Client: The target is a bacterial lactoylglutathione lyase, with this sequence: MSTTETNAGPQQVATDFSLPEPKFDDQGRSIEPKYIHHVNFPTTNVDRTVEWYTKVFGLKRVMPKSNTRVVLMTKGRFDMHFTPVEEMDRMAPYHFAVEVEDWDAFLGHLDSLGIRHTRTVERPENQSKFCYIHDPDHTMIELVFHGKRPA

My starting design is a 64-residue minibinder: NEFEEVIMEYIEMVLEDTGEIEELKKVDVDNIDKPKGSELDKKLNQLVDVFGVDIVKKVVEKLQ

Backbone model:
Amino acid sequence: MSTTETNAGPQQVATDFSLPEPKFDDQGRSIEPKYIHHVNFPTTNVDRTVEWYTKVFGLKRVMPKSNTRVVLMTKGRFDMHFTPVEEMDRMAPYHFAVEVEDWDAFLGHLDSLGIRHTRTVERPENQSKFCYIHDPDHTMIELVFHGKRPA
Amino acid sequence: NEFEEVIMEYIEMVLEDTGEIEELKKVDVDNIDKPKGSELDKKLNQLVDVFGVDIVKKVVEKLQ
């Protein structure tokens, strides 16, 4: 059978959202990453940042034994670190995304705090939705919801 | 498209939060990718680096 592909480019990137297979080395040991342990972003005002992340995401500040310059905040499932800076170097090239449990409840929570957010965009290809917010130093944050995929 | 619209809305939120709307009205939209030195110019340059000049220009024109 000739399948002379006349498609205008068998596009090389598929939209396959199935998970990749777990990987092991040749001794059978896992070479899988577990999860992102933390991310680090700058802050120009530690108290303001700590208050914001506490109110918005429920993180708790913890004090490390060493390297006390870094601000550590934890929620057990993800951690944030903040590095104090005198002024922001960049506003927007870096961001992270947070999966929320209940979309309408979280947006209502933001509204009650007076935190602006973009409109909700729905992605029908994986039945998800997202919007953007920023923190007090304009660090970009994506909020996402994948209602059918348990965490 | 809808993704472009949400990105424009995000850029608009960032720029409005600067508190420099009157200075934004004076920006030469044909030169937003040029380094200048004000805090507004730095923010515009960063937005251009991330999102591209065309979308940032559209947002600035909308806010003027």

Where does it sit?

Consultant: Its first helix lies across target strands bearing Tyr132, His134 and Met140, and alongside loop residues Arg116 to Arg119. Its third helix meets the target loop from Asp89 to Pro93. Every residue I mention numbered above 64 is the target's, and the rest are the binder's. All structures and outcomes here are computed predictions, not measurements.

Client: Would the Asp33→Glu variant be preferred over the starting design for engaging the target?

Consultant: No, neither is predicted to bind better. This binder loop position makes no lasting target contact with either acid. The start remains the working design, which changes only when a trial improves on it.

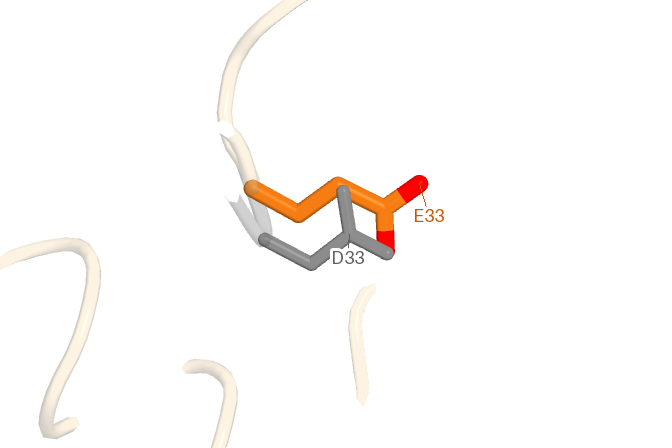
Asp33→Glu, with the old side chain gray and the new one orange; target residues, blue in close-ups, are too distant to appear. Throughout, dashed lines are the polar contacts of just the one model drawn; the description keeps to bonds found in a majority of the models.

Client: Tell me whether Phe51→His leaves binding better or worse.

Consultant: Neither; predicted binding is about equal. Either ring rests against the target's Met140 from the third helix, although binder Lys43 loses touch with Met91.

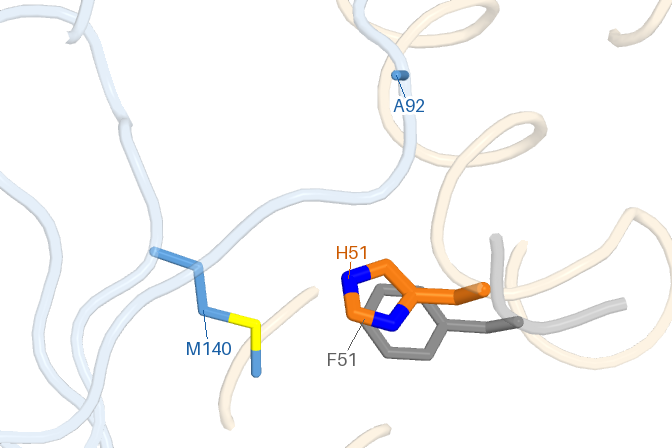
Phe51→His beside target Ala92 and Met140.

Client: Would Glu2→Leu + Tyr10→Lys + Asp17→Ala outcompete the working design?

Consultant: No, it is expected to lose. In the first helix, Glu2 lies against target Val121, Tyr10 nestles among Thr118, Tyr132, His134 and Met140, and Asp17 bonds to Arg116 and His134. The variant cannot be placed reliably, so its contacts are unknown. Losing the ring or Asp17's bonds could matter, but this trial cannot separate the replacements.

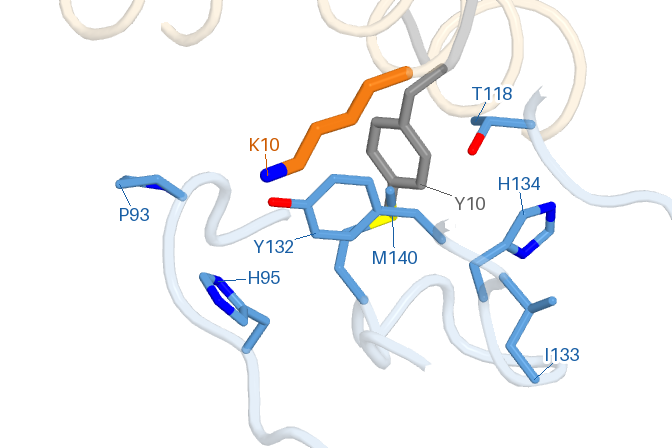
Tyr10→Lys among target residues including Thr118, Tyr132, His134 and Met140.

Client: So if I introduce Glu39→Val, does binding go down?

Consultant: No, it holds steady in the prediction. Valine removes a third-helix negative charge near the target's Glu87 but forms no stable contact. Meanwhile, binder Lys43 shifts from Met91 to His138, and Val50 leaves Ala92.

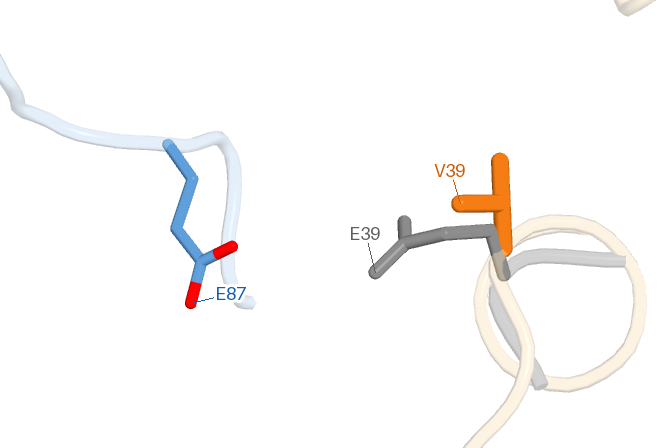
Glu39→Val near target Glu87.

Client: Classify the effect of Glu39→Gln on affinity: enhancing, neutral or detrimental?

Consultant: Neutral, as modelled. Glutamine also removes the charge without finding a partner. Together, these trials suggest that repulsion from Glu87 costs little.

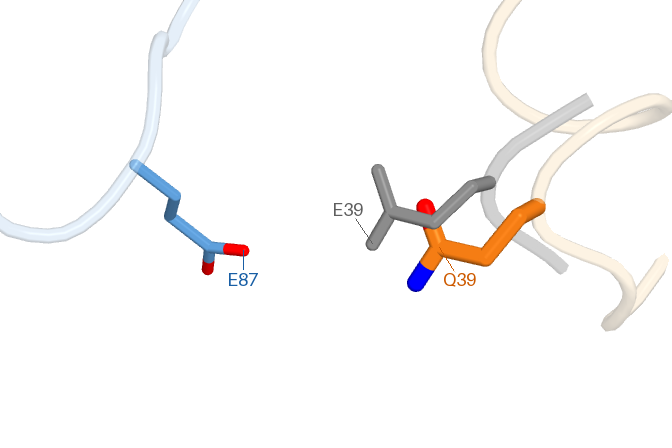
Glu39→Gln near target Glu87.

Client: If we swap in Glu9→Lys, does the binder hold on any differently?

Consultant: Yes, its predicted hold weakens. Glu9, in the first helix, touches target Thr118 and grips Arg119 through a salt bridge and a hydrogen bond to its backbone. The variant has no dependable placement, but lysine would plausibly turn that attraction into repulsion.

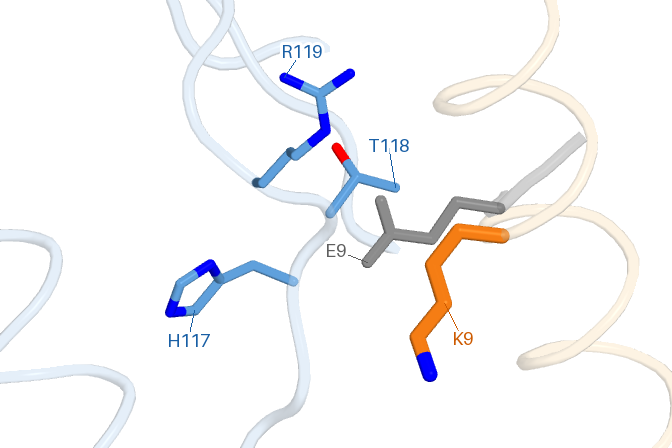
Glu9→Lys beside target His117, Thr118 and Arg119.

Client: Would Phe51→Tyr be preferred over the working design?

Consultant: Yes, it is predicted to bind better, and it carries forward. Phenylalanine rests on target Met140, whereas tyrosine, with its added hydroxyl, only grazes Met140 and Ala92. These contacts don't explain the gain.

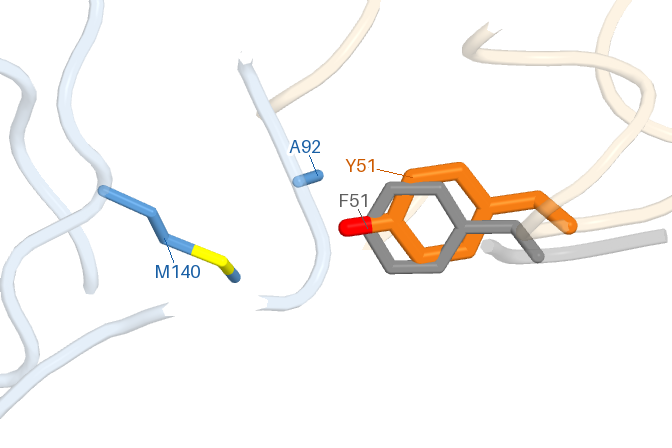
Phe51→Tyr beside target Ala92 and Met140.

Client: Does Lys43→Phe + Gln46→Asn + Val50→Ala leave binding better or worse?

Consultant: Better, by prediction, so all three join the working design. Position 43 moves from target Met91 to Arg90. The shorter Asn46 gives up glutamine's hydrogen bonds to the Asp89 and Met91 backbone and just brushes the loop, while Ala50 keeps Pro93 but loses Ala92.

Elsewhere, binder Glu20 gains a salt bridge to Arg90, Glu39 leans on that arginine, and Thr18 meets His138, though Phe3 and Val14 lose packing. Regrouping around Arg90 may be the benefit, but no single replacement can take credit.

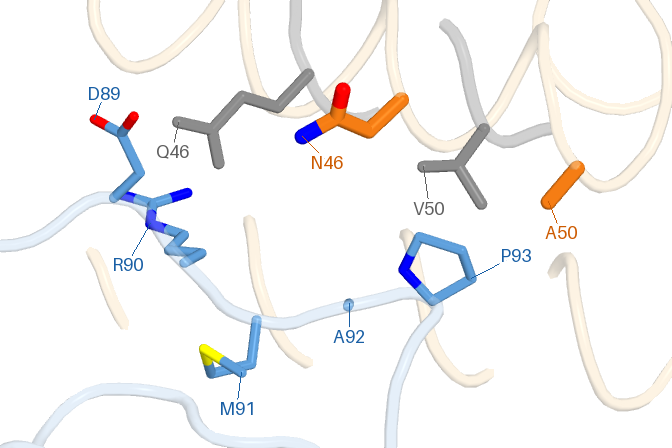
Gln46→Asn + Val50→Ala along the target loop from Asp89 to Pro93.

Client: Would Phe3→Tyr + Thr18→Ala outcompete that design?

Consultant: Yes, the prediction suggests it would, and both are kept. Tyr3, like phenylalanine, only skims the target, and Ala18 touches His138 more lightly than threonine does. However, binder Val14 regains His138, Ala50 reaches Ala92, and Asn46 hydrogen-bonds to Arg90's backbone, while Glu39 slips off Arg90. The benefit may be indirect, and I can't assign it to either replacement.

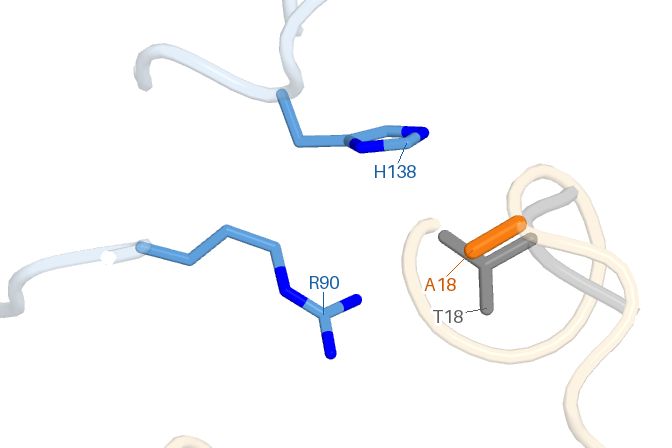
Thr18→Ala near target Arg90 and His138.

Client: If I introduce Val6→Gln + Tyr10→Val + Asn46→Phe, does binding go down?

Consultant: Yes, predicted binding drops sharply. Val6 and Tyr10 cover the target's strand surface around Tyr132, and Asn46 bonds to Arg90's backbone. How the variant sits is uncertain. Added polarity at 6, a lost ring at 10 and a side chain unable to hydrogen-bond at 46 could each contribute.

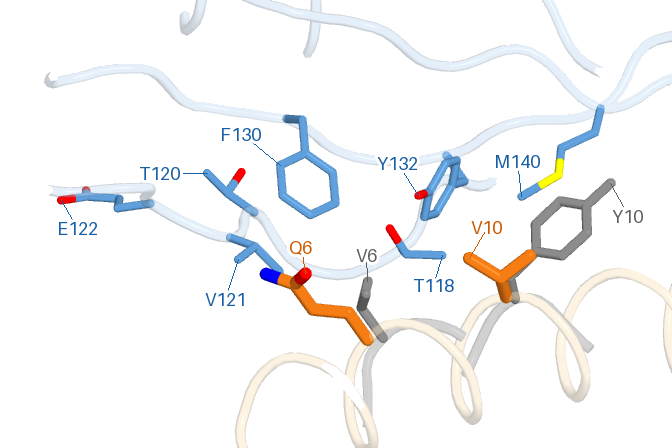
Val6→Gln + Tyr10→Val laid onto the earlier design's pose, with target residues including Thr118, Val121, Phe130, Tyr132 and Met140.

Client: Is Glu9→Asp enhancing, neutral or detrimental?

Consultant: Detrimental to computed affinity. Aspartate keeps the same contacts with target Thr118 and Arg119, but binder Tyr10 comes away from Thr118 and His134. Charge alone seems insufficient; glutamate's extra reach may let its neighbour sit properly.

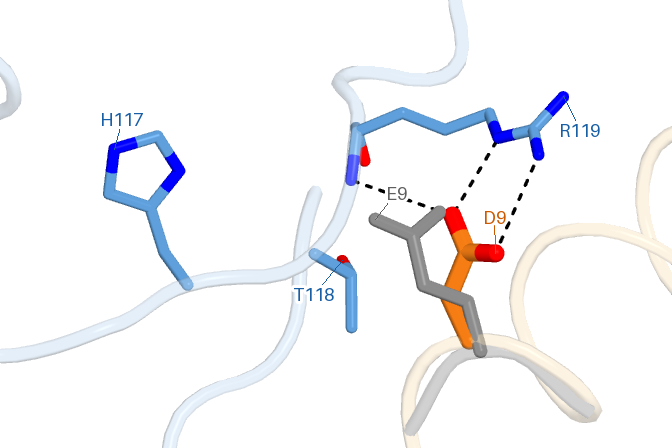
Glu9→Asp beside target His117, Thr118 and Arg119.

Client: With Glu16→Val swapped in, does the hold change?

Consultant: Yes, it is expected to loosen. This first-helix glutamate forms a salt bridge with target Arg116. Valine hardly reaches the arginine and offers no polar group, which probably accounts for the loss.

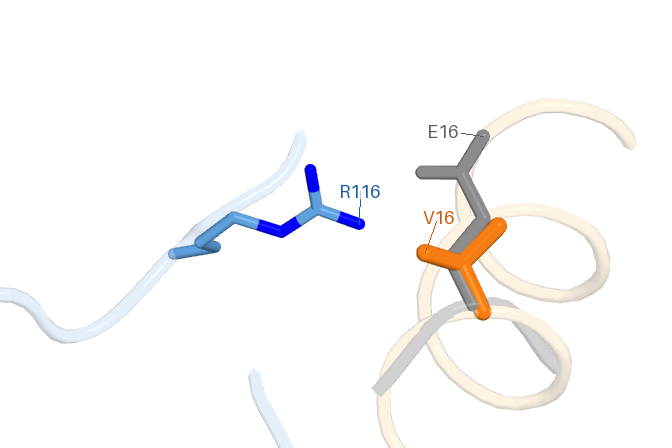
Glu16→Val beside target Arg116.

Client: Would Leu47→Phe be preferred for engaging the target?

Consultant: Yes, modelled binding improves, making this the working design. Leucine only grazes target Ala92, whereas the larger ring settles against Ala92 and Pro93, plausibly covering that nonpolar stretch better. Binder Ala50 loses those contacts, but Asn46 adds a hydrogen bond to Ala92's backbone, and Tyr3 meets Arg123 and Phe130.

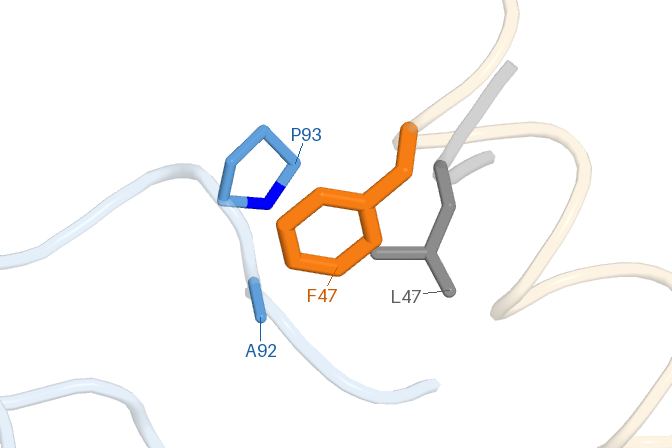
Leu47→Phe beside target Ala92 and Pro93.

Client: Tell me whether Glu16→Gln makes binding better or worse.

Consultant: Neither; the predictions are about level, so Glu16 stays. Glutamine trades the salt bridge for a hydrogen bond to target Arg116. Set beside valine, this suggests that a polar partner matters more here than a charge.

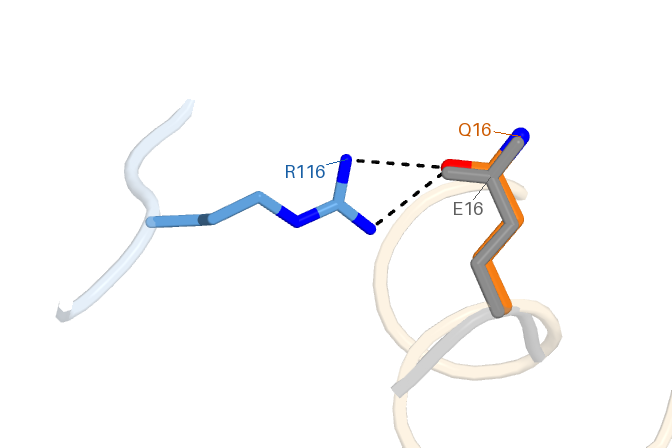
Glu16→Gln beside target Arg116.

Client: Would Val14→His + Glu39→Thr outcompete the working design?

Consultant: No, it is predicted to lose by a wide margin. Val14, in the first helix, fits against target His134 and His138; histidine keeps His138 and bonds to Arg90 but leaves His134. Glu39 by now has a salt bridge with Arg90, which threonine cannot supply. Binder Glu2, Ala18 and Phe43 also lose packing, despite new contacts from Tyr10 and Ala50. Either replacement, or both, could be responsible.

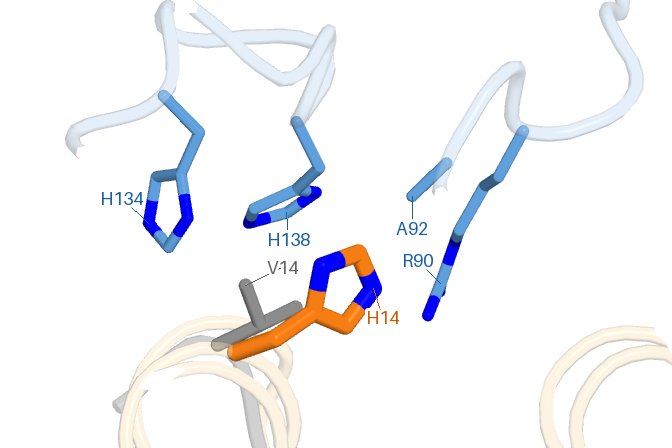
Val14→His among target Arg90, Ala92, His134 and His138.

Client: So if I introduce Glu20→Arg, does binding go down?

Consultant: Yes, it drops in the prediction. The second helix loses its salt bridge to target Arg90, and the new arginine finds no steady partner, as fits two like charges. Binder Lys42 pairs with Glu87, but Glu39 also nears that acid, and Tyr3 and Ala18 lose packing.

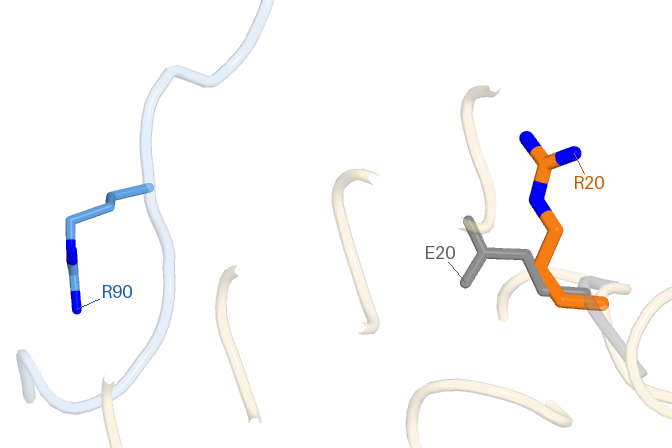
Glu20→Arg near target Arg90.

Client: How would you classify Val6→Arg for affinity?

Consultant: Strongly detrimental, as computed. Valine sits among target Thr118, Val121, Phe130 and Tyr132; arginine retains only Val121 and Phe130. Binder Glu2 and Tyr3 lose contacts too, although Phe43 and Asn46 gain some. A long, charged side chain probably fits this largely nonpolar patch poorly.

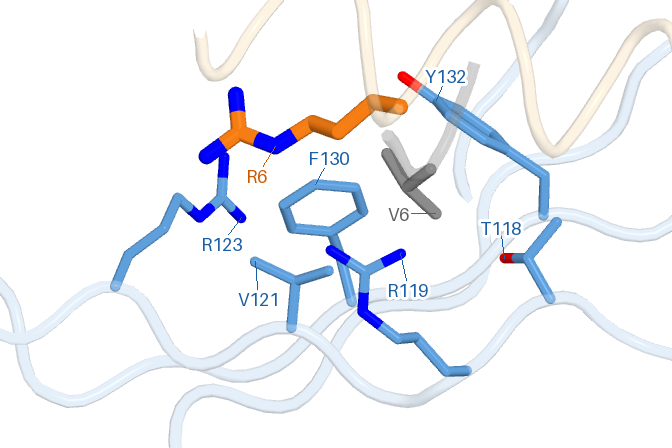
Val6→Arg among target residues including Thr118, Val121, Phe130 and Tyr132.

Client: If we swap in Asp17→Glu, does the binder hold on differently?

Consultant: Yes, its modelled grip weakens. Glutamate preserves the salt bridge to target Arg116 and the hydrogen bond to His134, but lies against Arg116 instead of His134, and binder Ala18 leaves His138. The extra length may disturb the local fit.

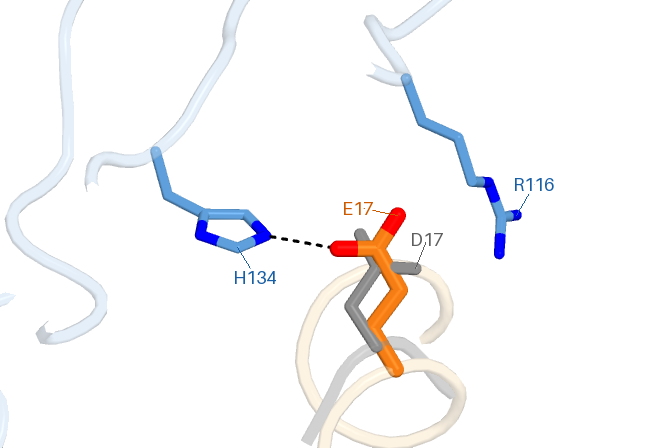
Asp17→Glu beside target Arg116 and His134.

Client: Which design comes out best overall?

Consultant: The one carrying Phe3→Tyr + Thr18→Ala + Lys43→Phe + Gln46→Asn + Leu47→Phe + Val50→Ala + Phe51→Tyr. It is predicted to bind far better than the start, with a confidently modelled interface.

Its sequence is: NEYEEVIMEYIEMVLEDAGEIEELKKVDVDNIDKPKGSELDKFLNNFVDAYGVDIVKKVVEKLQ

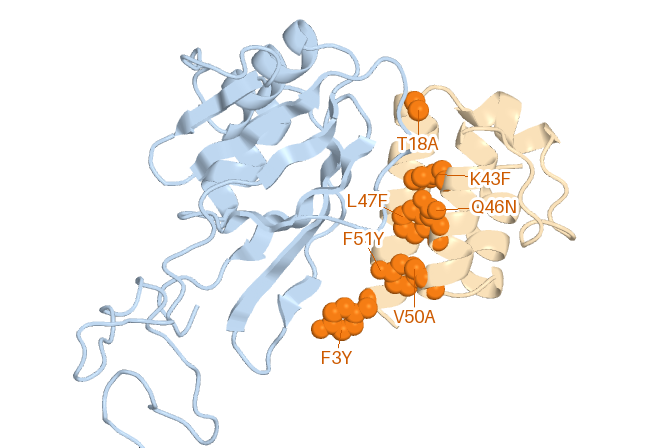
The final complex, with the target pale blue, the binder pale orange and side chains that differ from the start as orange spheres.

Client: What does this target want from a binder?

Consultant: Against its strands, the predictions favor a compact nonpolar side chain at binder position 6. They also support keeping aromatic Tyr10 and small Val14, though those change only alongside other replacements.

Opposite the target's arginines, they favor acids: Glu9 for Arg119, Asp17 for Arg116, and Glu20, possibly with Glu39, for Arg90. Length appears to matter, longer at 9 and shorter at 17, while position 16 accepts glutamate or glutamine.

Along the target's Arg90 to Pro93 loop, they favor aromatic Phe47 and Tyr51, with Phe43, Asn46 and Ala50 supported as a group. Tyr3 and Ala18 are likewise supported only as a pair. Avoid positive charges at 6, 9 and 20, and avoid stripping position 16 of its polar group.